Client: The target is a hydrogenase expression/formation protein from Gammaproteobacteria: MPSPLVERLIEELNYPHLSEENFESFIQKEEFSVLFLTEQPKQFPESNDVAVILPELIKAFPKLTPAVVSTDYERELRGRYNFRAYPALVFLKQGKYLGDITKVRNWDEYMSMISDLLSKEPTCDPGIGTPVVFNPGPASCGH

The starting nanobody is: EVQLVESGGGLVQAGGSLRLSCVASGIEEDEEFEAWYRQPPGNERDWVATIFEDPAFYADSVKGRFTVSRDNAKNTLYLQMNSLEPEDTATYYCWDAEYKIWGQGTLVTVSS

Predicted complex (target, then binder):
Amino acid sequence: MPSPLVERLIEELNYPHLSEENFESFIQKEEFSVLFLTEQPKQFPESNDVAVILPELIKAFPKLTPAVVSTDYERELRGRYNFRAYPALVFLKQGKYLGDITKVRNWDEYMSMISDLLSKEPTCDPGIGTPVVFNPGPASCGH
Amino acid sequence: EVQLVESGGGLVQAGGSLRLSCVASGIEEDEEFEAWYRQPPGNERDWVATIFEDPAFYADSVKGRFTVSRDNAKNTLYLQMNSLEPEDTATYYCWDAEYKIWGQGTLVTVSS
Repeated sequence: MPSPLVERLIEELNYPHLSEENFESFIQKEEFSVLFLTEQPKQFPESNDVAVILPELIKAFPKLTPAVVSTDYERELRGRYNFRAYPALVFLKQGKYLGDITKVRNWDEYMSMISDLLSKEPTCDPGIGTPVVFNPGPASCGH
Repeated sequence: EVQLVESGGGLVQAGGSLRLSCVASGIEEDEEFEAWYRQPPGNERDWVATIFEDPAFYADSVKGRFTVSRDNAKNTLYLQMNSLEPEDTATYYCWDAEYKIWGQGTLVTVSS
């Protein structure tokens, strides 16, 4: 069960709440998206900290469409995006992976890290047994 | 060395009030991202309130009764608790998001 601060994102700020049923359609529709993965337990202070900061990050980077990942679905996405710690923000461009930011960071770190992520070309998902280093054609995620 | 020290806890009758303080030492700059949590006896630590720069956020169970505030000149975070109920009985902790540290806690007991 999400913390009250995470619930505010969904209920008051109307952030999409993503599960297996709507995840793929959401990420394919949005030009840039940021996925918020909180882990349980609901009282983890770093997840609350990110839940407070995330709306401010969206104000700073308005091209991002935020979404909260359902706790029941988070473990599948941890495997797909191969991040190592919670809380996590996973950044996508048109459904393809840009990168992630785990744990709580300082404001200046978020500004620098997100600016860099948004300037990159997306890749295939890091957790789907795809070689990341060499793909001679266009970035292909058809595995 | 950065430390957070809570104070102001004690025994109070239902309907009463207490003001908790959390003094940060070893810090020379203003803190802008702090929170209060509480741990009822035998239970997990629950979020109570957060202050981030100007706005404050509250758990539904304490809205309208508790107020978080900060005195930057004293590096002190406050929690004003009014209309206390027995369910507010807990050890109260402050949390600093920048340093990722907890205080030692201060016990609040609300008797019926």

Consultant: Every structure and binding outcome here comes from prediction rather than measurement.

Client: Numbering each chain sequentially, does p.Phe33Ile + p.Phe57Tyr + p.Glu98Asp make this nanobody a better binder?

Consultant: No, it is predicted to be a far worse one. In the parent sequence, binder Phe33 in CDR1 rests against target Asp49, Val52 and Ile53, Phe57 in CDR2 lies on target Leu5 and Arg8, and Glu98 in CDR3 just grazes target Asn106. The mutant has no reliable placement on the target, so no single mutation can be blamed.

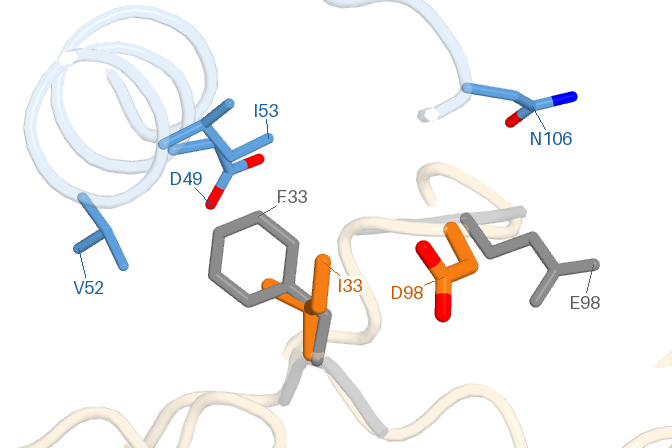
Close-up of p.Phe33Ile + p.Glu98Asp overlaid on the parent pose, with old side chains gray, new ones orange, and target Asp49, Val52, Ile53 and Asn106 blue. Each close-up shows one of several predicted models, with close polar atoms joined by dashes; the discussion ignores those that don't recur across predictions.

Client: If p.Phe33Leu + p.Phe57Glu were made, would binding to the target suffer?

Consultant: Yes, predicted binding would suffer badly, with no convincing complex. Glutamate at binder position 57 could in principle pair with target Arg8, but it may be a poor replacement for the ring covering hydrophobic Leu5.

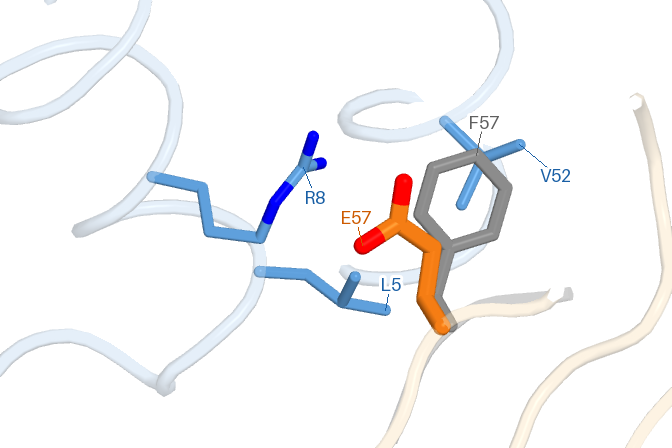
The p.Phe57Glu mutation on the parent pose, beside target Leu5, Arg8 and Val52.

Client: Is binding lost with p.Phe33Tyr + p.Phe57Tyr + p.Ala97Thr?

Consultant: Yes, modelled binding declines steeply. Binder Ala97 in CDR3 sits against target Asp49, as Phe33 does. Each mutation adds a hydroxyl, which is costly to bury without a partner, though no dependable structure confirms that explanation.

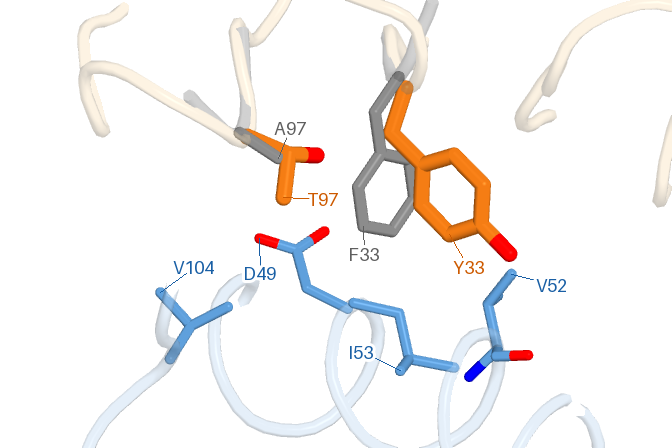
The p.Phe33Tyr + p.Ala97Thr mutations on the parent pose, with target Asp49, Val52, Ile53 and Val104.

Client: Does p.Phe52Tyr + p.Phe57Ile improve the binder?

Consultant: No, the prediction is much worse. Binder Phe52 in CDR2 touches target Val52. Making it more polar while removing the ring at 57 may disturb hydrophobic packing, but the new contacts are uncertain.

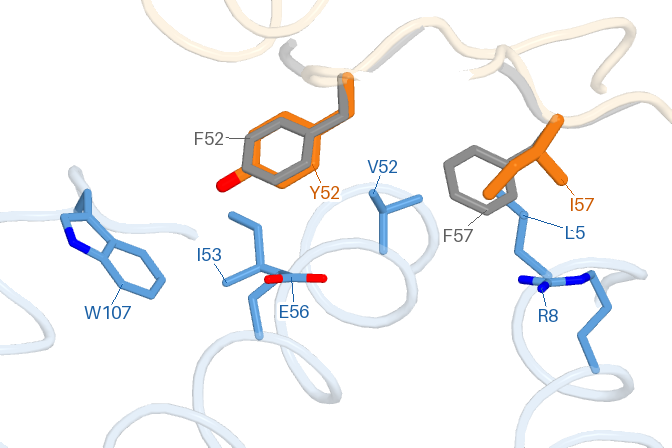
The p.Phe52Tyr + p.Phe57Ile mutations on the parent pose, with target residues including Leu5, Arg8 and Val52.

Client: Would binding suffer with p.Phe33Gly + p.Phe57Leu + p.Ala97Asn?

Consultant: Yes, it is expected to suffer greatly, and no clear binding mode emerges. Glycine removes the side chain covering target Asp49, Val52 and Ile53, plausibly leaving a gap, although the other mutations may contribute.

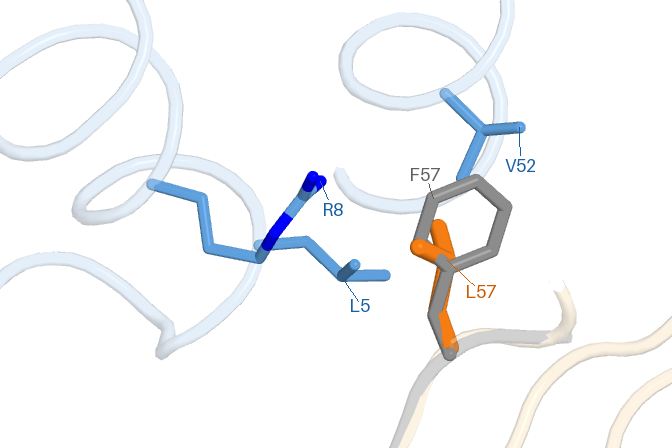
The p.Phe57Leu mutation on the parent pose, near target Leu5, Arg8 and Val52.

Client: Is binding lost with p.Phe33Leu + p.Lys100Met?

Consultant: Yes, computed binding falls sharply. Binder Lys100 in CDR3 leans on target Val104, and methionine keeps its length but drops a charge that may suit this acidic surface. With no trustworthy pose, that effect cannot be separated from the change at 33.

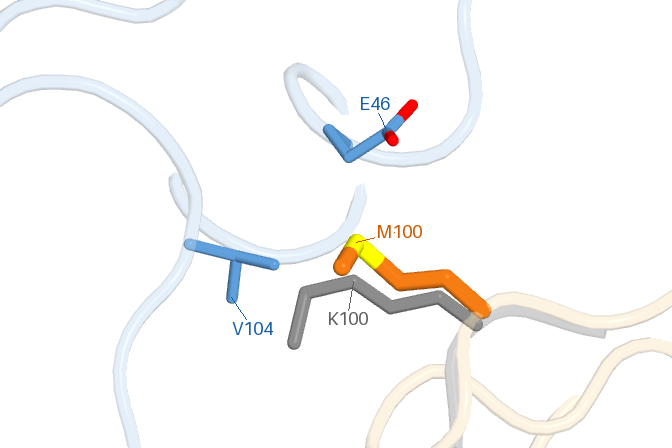
The p.Lys100Met mutation on the parent pose, with target Glu46 and Val104.

Client: Does p.Phe33Tyr + p.Phe57Tyr make a better binder?

Consultant: No, a far worse one in the prediction, without a settled pose. The two hydroxyls are therefore enough to do harm without Thr97, perhaps because the original rings lie against nonpolar target residues such as Leu5, Val52 and Ile53.

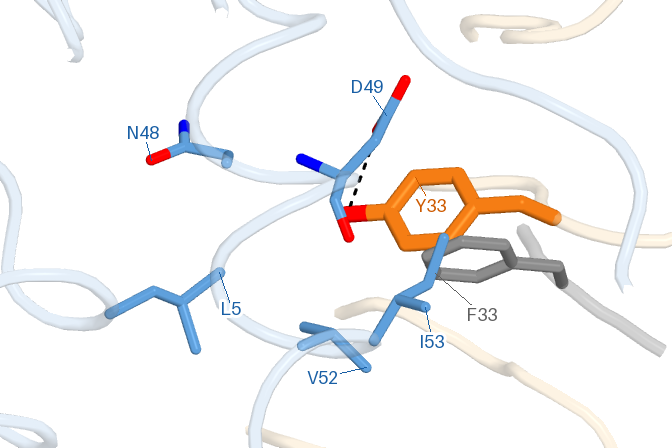
The p.Phe33Tyr mutation with target Leu5, Asn48, Asp49, Val52 and Ile53.

Client: If p.Phe52Asn + p.Phe57Tyr + p.Lys100Trp were made, would binding suffer?

Consultant: Yes, predicted binding would drop heavily. The binder trades its ring on target Val52 for a small amide, and its lysine on target Val104 for a bulky ring. Either could hurt, as could Tyr57, but the complex is too uncertain to tell.

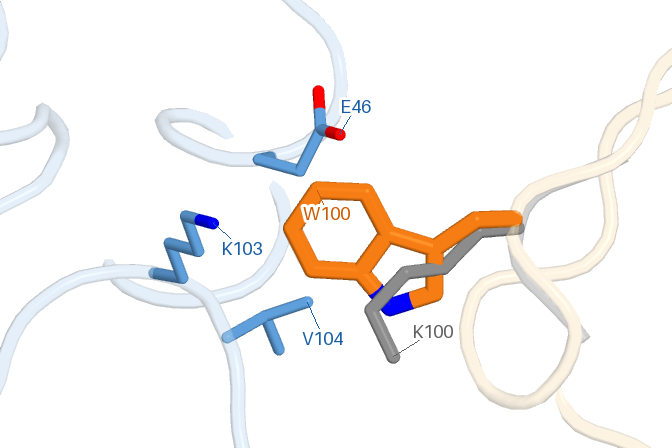
The p.Lys100Trp mutation on the parent pose, beside target Glu46, Lys103 and Val104.

Client: Is binding lost with p.Phe33Leu + p.Phe57Asp?

Consultant: Yes, modelled binding declines severely, leaving no credible placement. As with glutamate, an acid at binder position 57 may gain too little from target Arg8 to repay the lost packing, though both designs also carry Leu33.

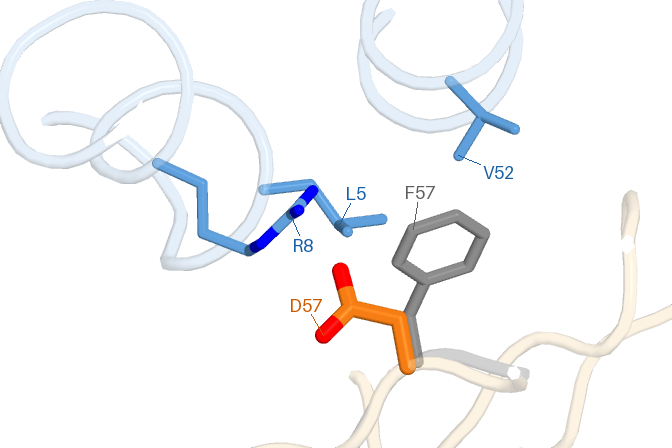
The p.Phe57Asp mutation on the parent pose, with target Leu5, Arg8 and Val52.

Client: Does p.Phe33Tyr + p.Phe57Ile + p.Ala97Leu make it a better binder?

Consultant: No, it is predicted to be about the same, so the parent sequence stays. Binder Tyr33 hydrogen-bonds to target Asp49 and keeps Val52 but loses Ile53. Binder Ile57 leaves target Leu5 and Arg8 for Val52, while Leu97 reaches target Val104 as well as Asp49.

Elsewhere, binder Phe52 gains target Glu56, Trp95 trades packing on target Glu46 for Asp49, and binder Asp60 approaches the like charge of target Glu12. Gains and losses seem to cancel, and Tyr33 is evidently tolerable in some combinations.

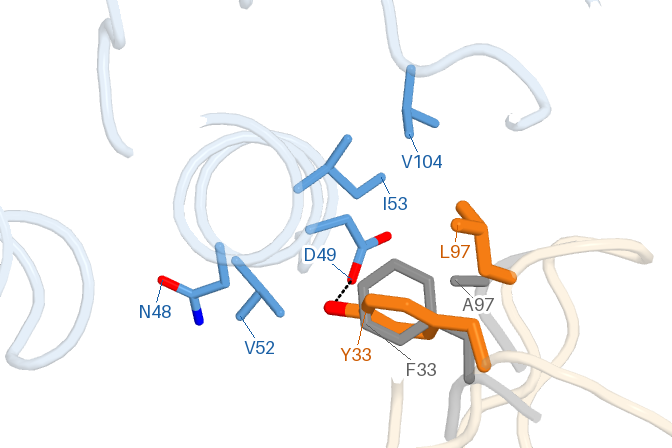
The p.Phe33Tyr + p.Ala97Leu mutations with target Asn48, Asp49, Val52, Ile53 and Val104.

Client: If p.Glu53Phe + p.Phe57Leu were made, would binding suffer?

Consultant: No, predicted binding would actually improve greatly, and this becomes the parent sequence. Binder Glu53 in CDR2 has no stable contact, whereas Phe53 lies against target Val52, Ile53, Glu56 and Trp107. Binder Leu57 keeps target Leu5 and Arg8 and adds Val52. The new ring probably buries hydrophobic surface while removing an acid near target Glu56, but the gain belongs to the two mutations together.

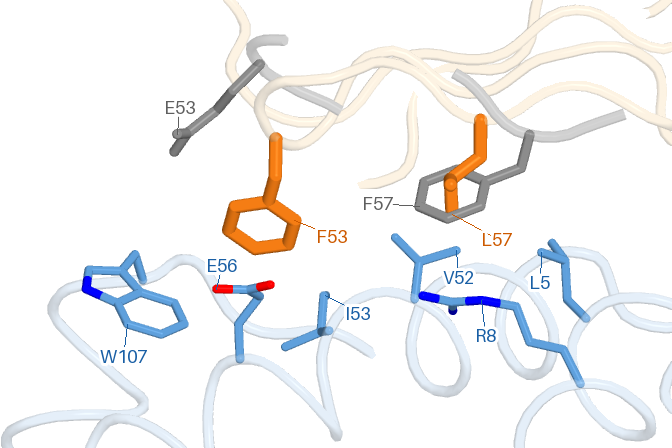
The p.Glu53Phe + p.Phe57Leu mutations with target Leu5, Arg8, Val52, Ile53, Glu56 and Trp107.

Client: Is binding lost with p.Pro55Val + p.Glu98Lys?

Consultant: No, the prediction shows a gain, and both mutations carry forward. Binder Lys98 rests on target Asn106, where Glu98 in the parent sequence makes no lasting contact. Position 55 stays out of steady contact either way, and binder Phe53 loses target Glu56. Swapping an acid for a base may suit this acidic target, though replacing proline could also alter CDR2.

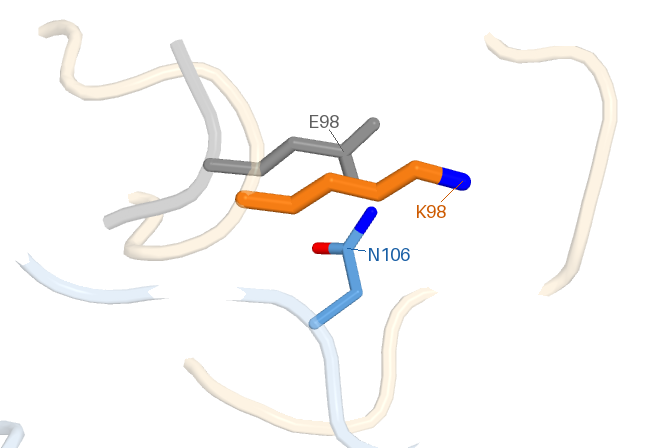
The p.Glu98Lys mutation beside target Asn106.

Client: Does p.Asp30Gly + p.Phe33Leu + p.Tyr99Asn make a better binder?

Consultant: Yes, it is predicted to, and this is the new parent sequence. Binder Phe33 by now touches only target Asp49 and Val52, and Leu33 recovers Ile53. Positions 30 and 99 have no steady contact before or after. However, binder Glu32 now nestles against target Asn106 and Trp107 and hydrogen-bonds to the Trp107 backbone, while Lys100 loses its packing on target Val104.

Glycine and the smaller leucine may let CDR1 settle closer. Leu33 also appears in much poorer designs, so its value probably depends on the surrounding sequence.

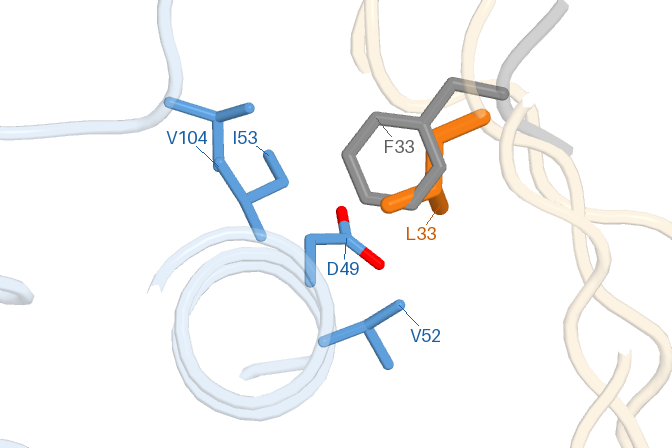
The p.Phe33Leu mutation with target Asp49, Val52, Ile53 and Val104.

Client: Would binding suffer with p.Phe52Gln + p.Leu57Ile?

Consultant: Yes, computed binding would suffer severely, with no reliable pose. In this parent sequence, binder Phe52 spans target Val52, Ile53, Glu56 and Trp107, a patch that polar glutamine probably covers poorly. Isoleucine branches nearer the backbone than leucine and may also fit differently against target Leu5, Arg8 and Val52.

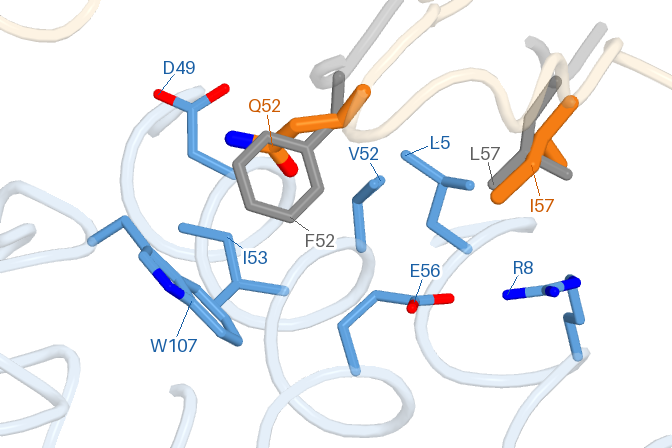
The p.Phe52Gln + p.Leu57Ile mutations with target residues including Leu5, Arg8, Val52, Ile53 and Trp107.

Client: Is binding lost with p.Leu33Ile + p.Phe53Asn?

Consultant: Yes, predicted binding declines, so neither mutation is kept. Binder Ile33 retains target Asp49, Val52 and Ile53, but Asn53 gives up the ring's contact with target Trp107. That loss is the likelier cause, and a new salt bridge from binder Lys100 to target Glu46 apparently does not compensate.

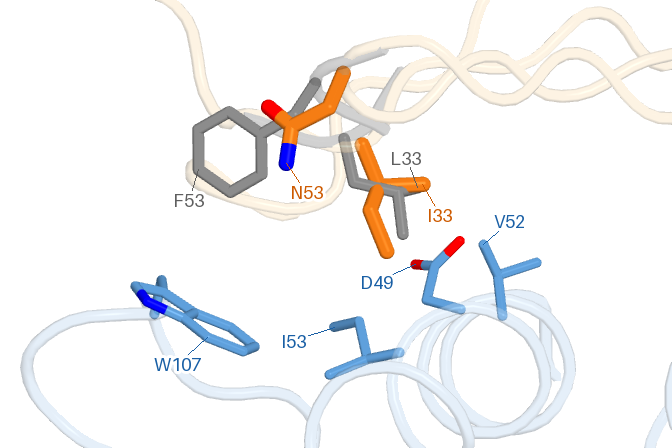
The p.Leu33Ile + p.Phe53Asn mutations with target Asp49, Val52, Ile53 and Trp107.

Client: Which design is best overall?

Consultant: The one carrying p.Asp30Gly + p.Phe33Leu + p.Glu53Phe + p.Pro55Val + p.Phe57Leu + p.Glu98Lys + p.Tyr99Asn. It is predicted to bind far better than the start, with a confidently modelled interface. Its sequence is: EVQLVESGGGLVQAGGSLRLSCVASGIEEGEELEAWYRQPPGNERDWVATIFFDVALYADSVKGRFTVSRDNAKNTLYLQMNSLEPEDTATYYCWDAKNKIWGQGTLVTVSS

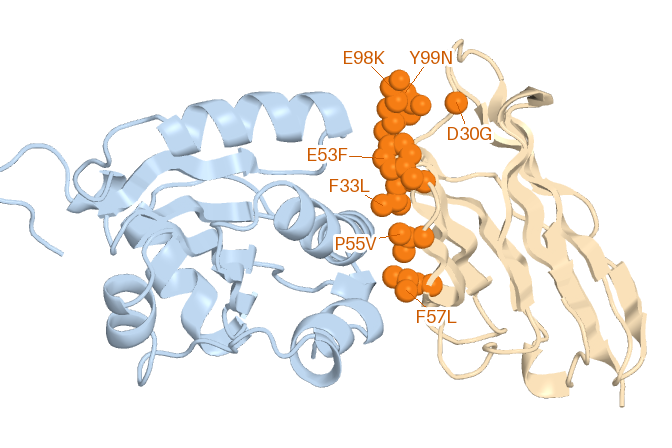
The whole final complex, with the target pale blue, the binder pale orange and side chains that differ from the start as orange spheres.

Client: What does this target want from a binder?

Consultant: The predictions favor hydrophobic cover for target Val52, Ile53 and Trp107, supplied by leucine at binder position 33 and phenylalanines at 52 and 53. Leucine at 57 extends that cover to target Leu5 and Arg8.

Around this core, they favor hydrogen bonds from binder Tyr37 to target Asn48, Trp95 to target Asp49, and Glu32 and Lys100 to the backbones of target Trp107 and Val104, respectively. Binder Lys98 rests on target Asn106. The framework contributes Trp47 on target Pro4 and Leu5, and Tyr37 and Trp102 on target Pro45, though no design tests replacing them.

They disfavor polar replacements at binder positions 52 and 53, acids or tyrosine at 57, and giving up Lys100. Each of those appears only alongside other mutations, so treat them as cautions that depend on context.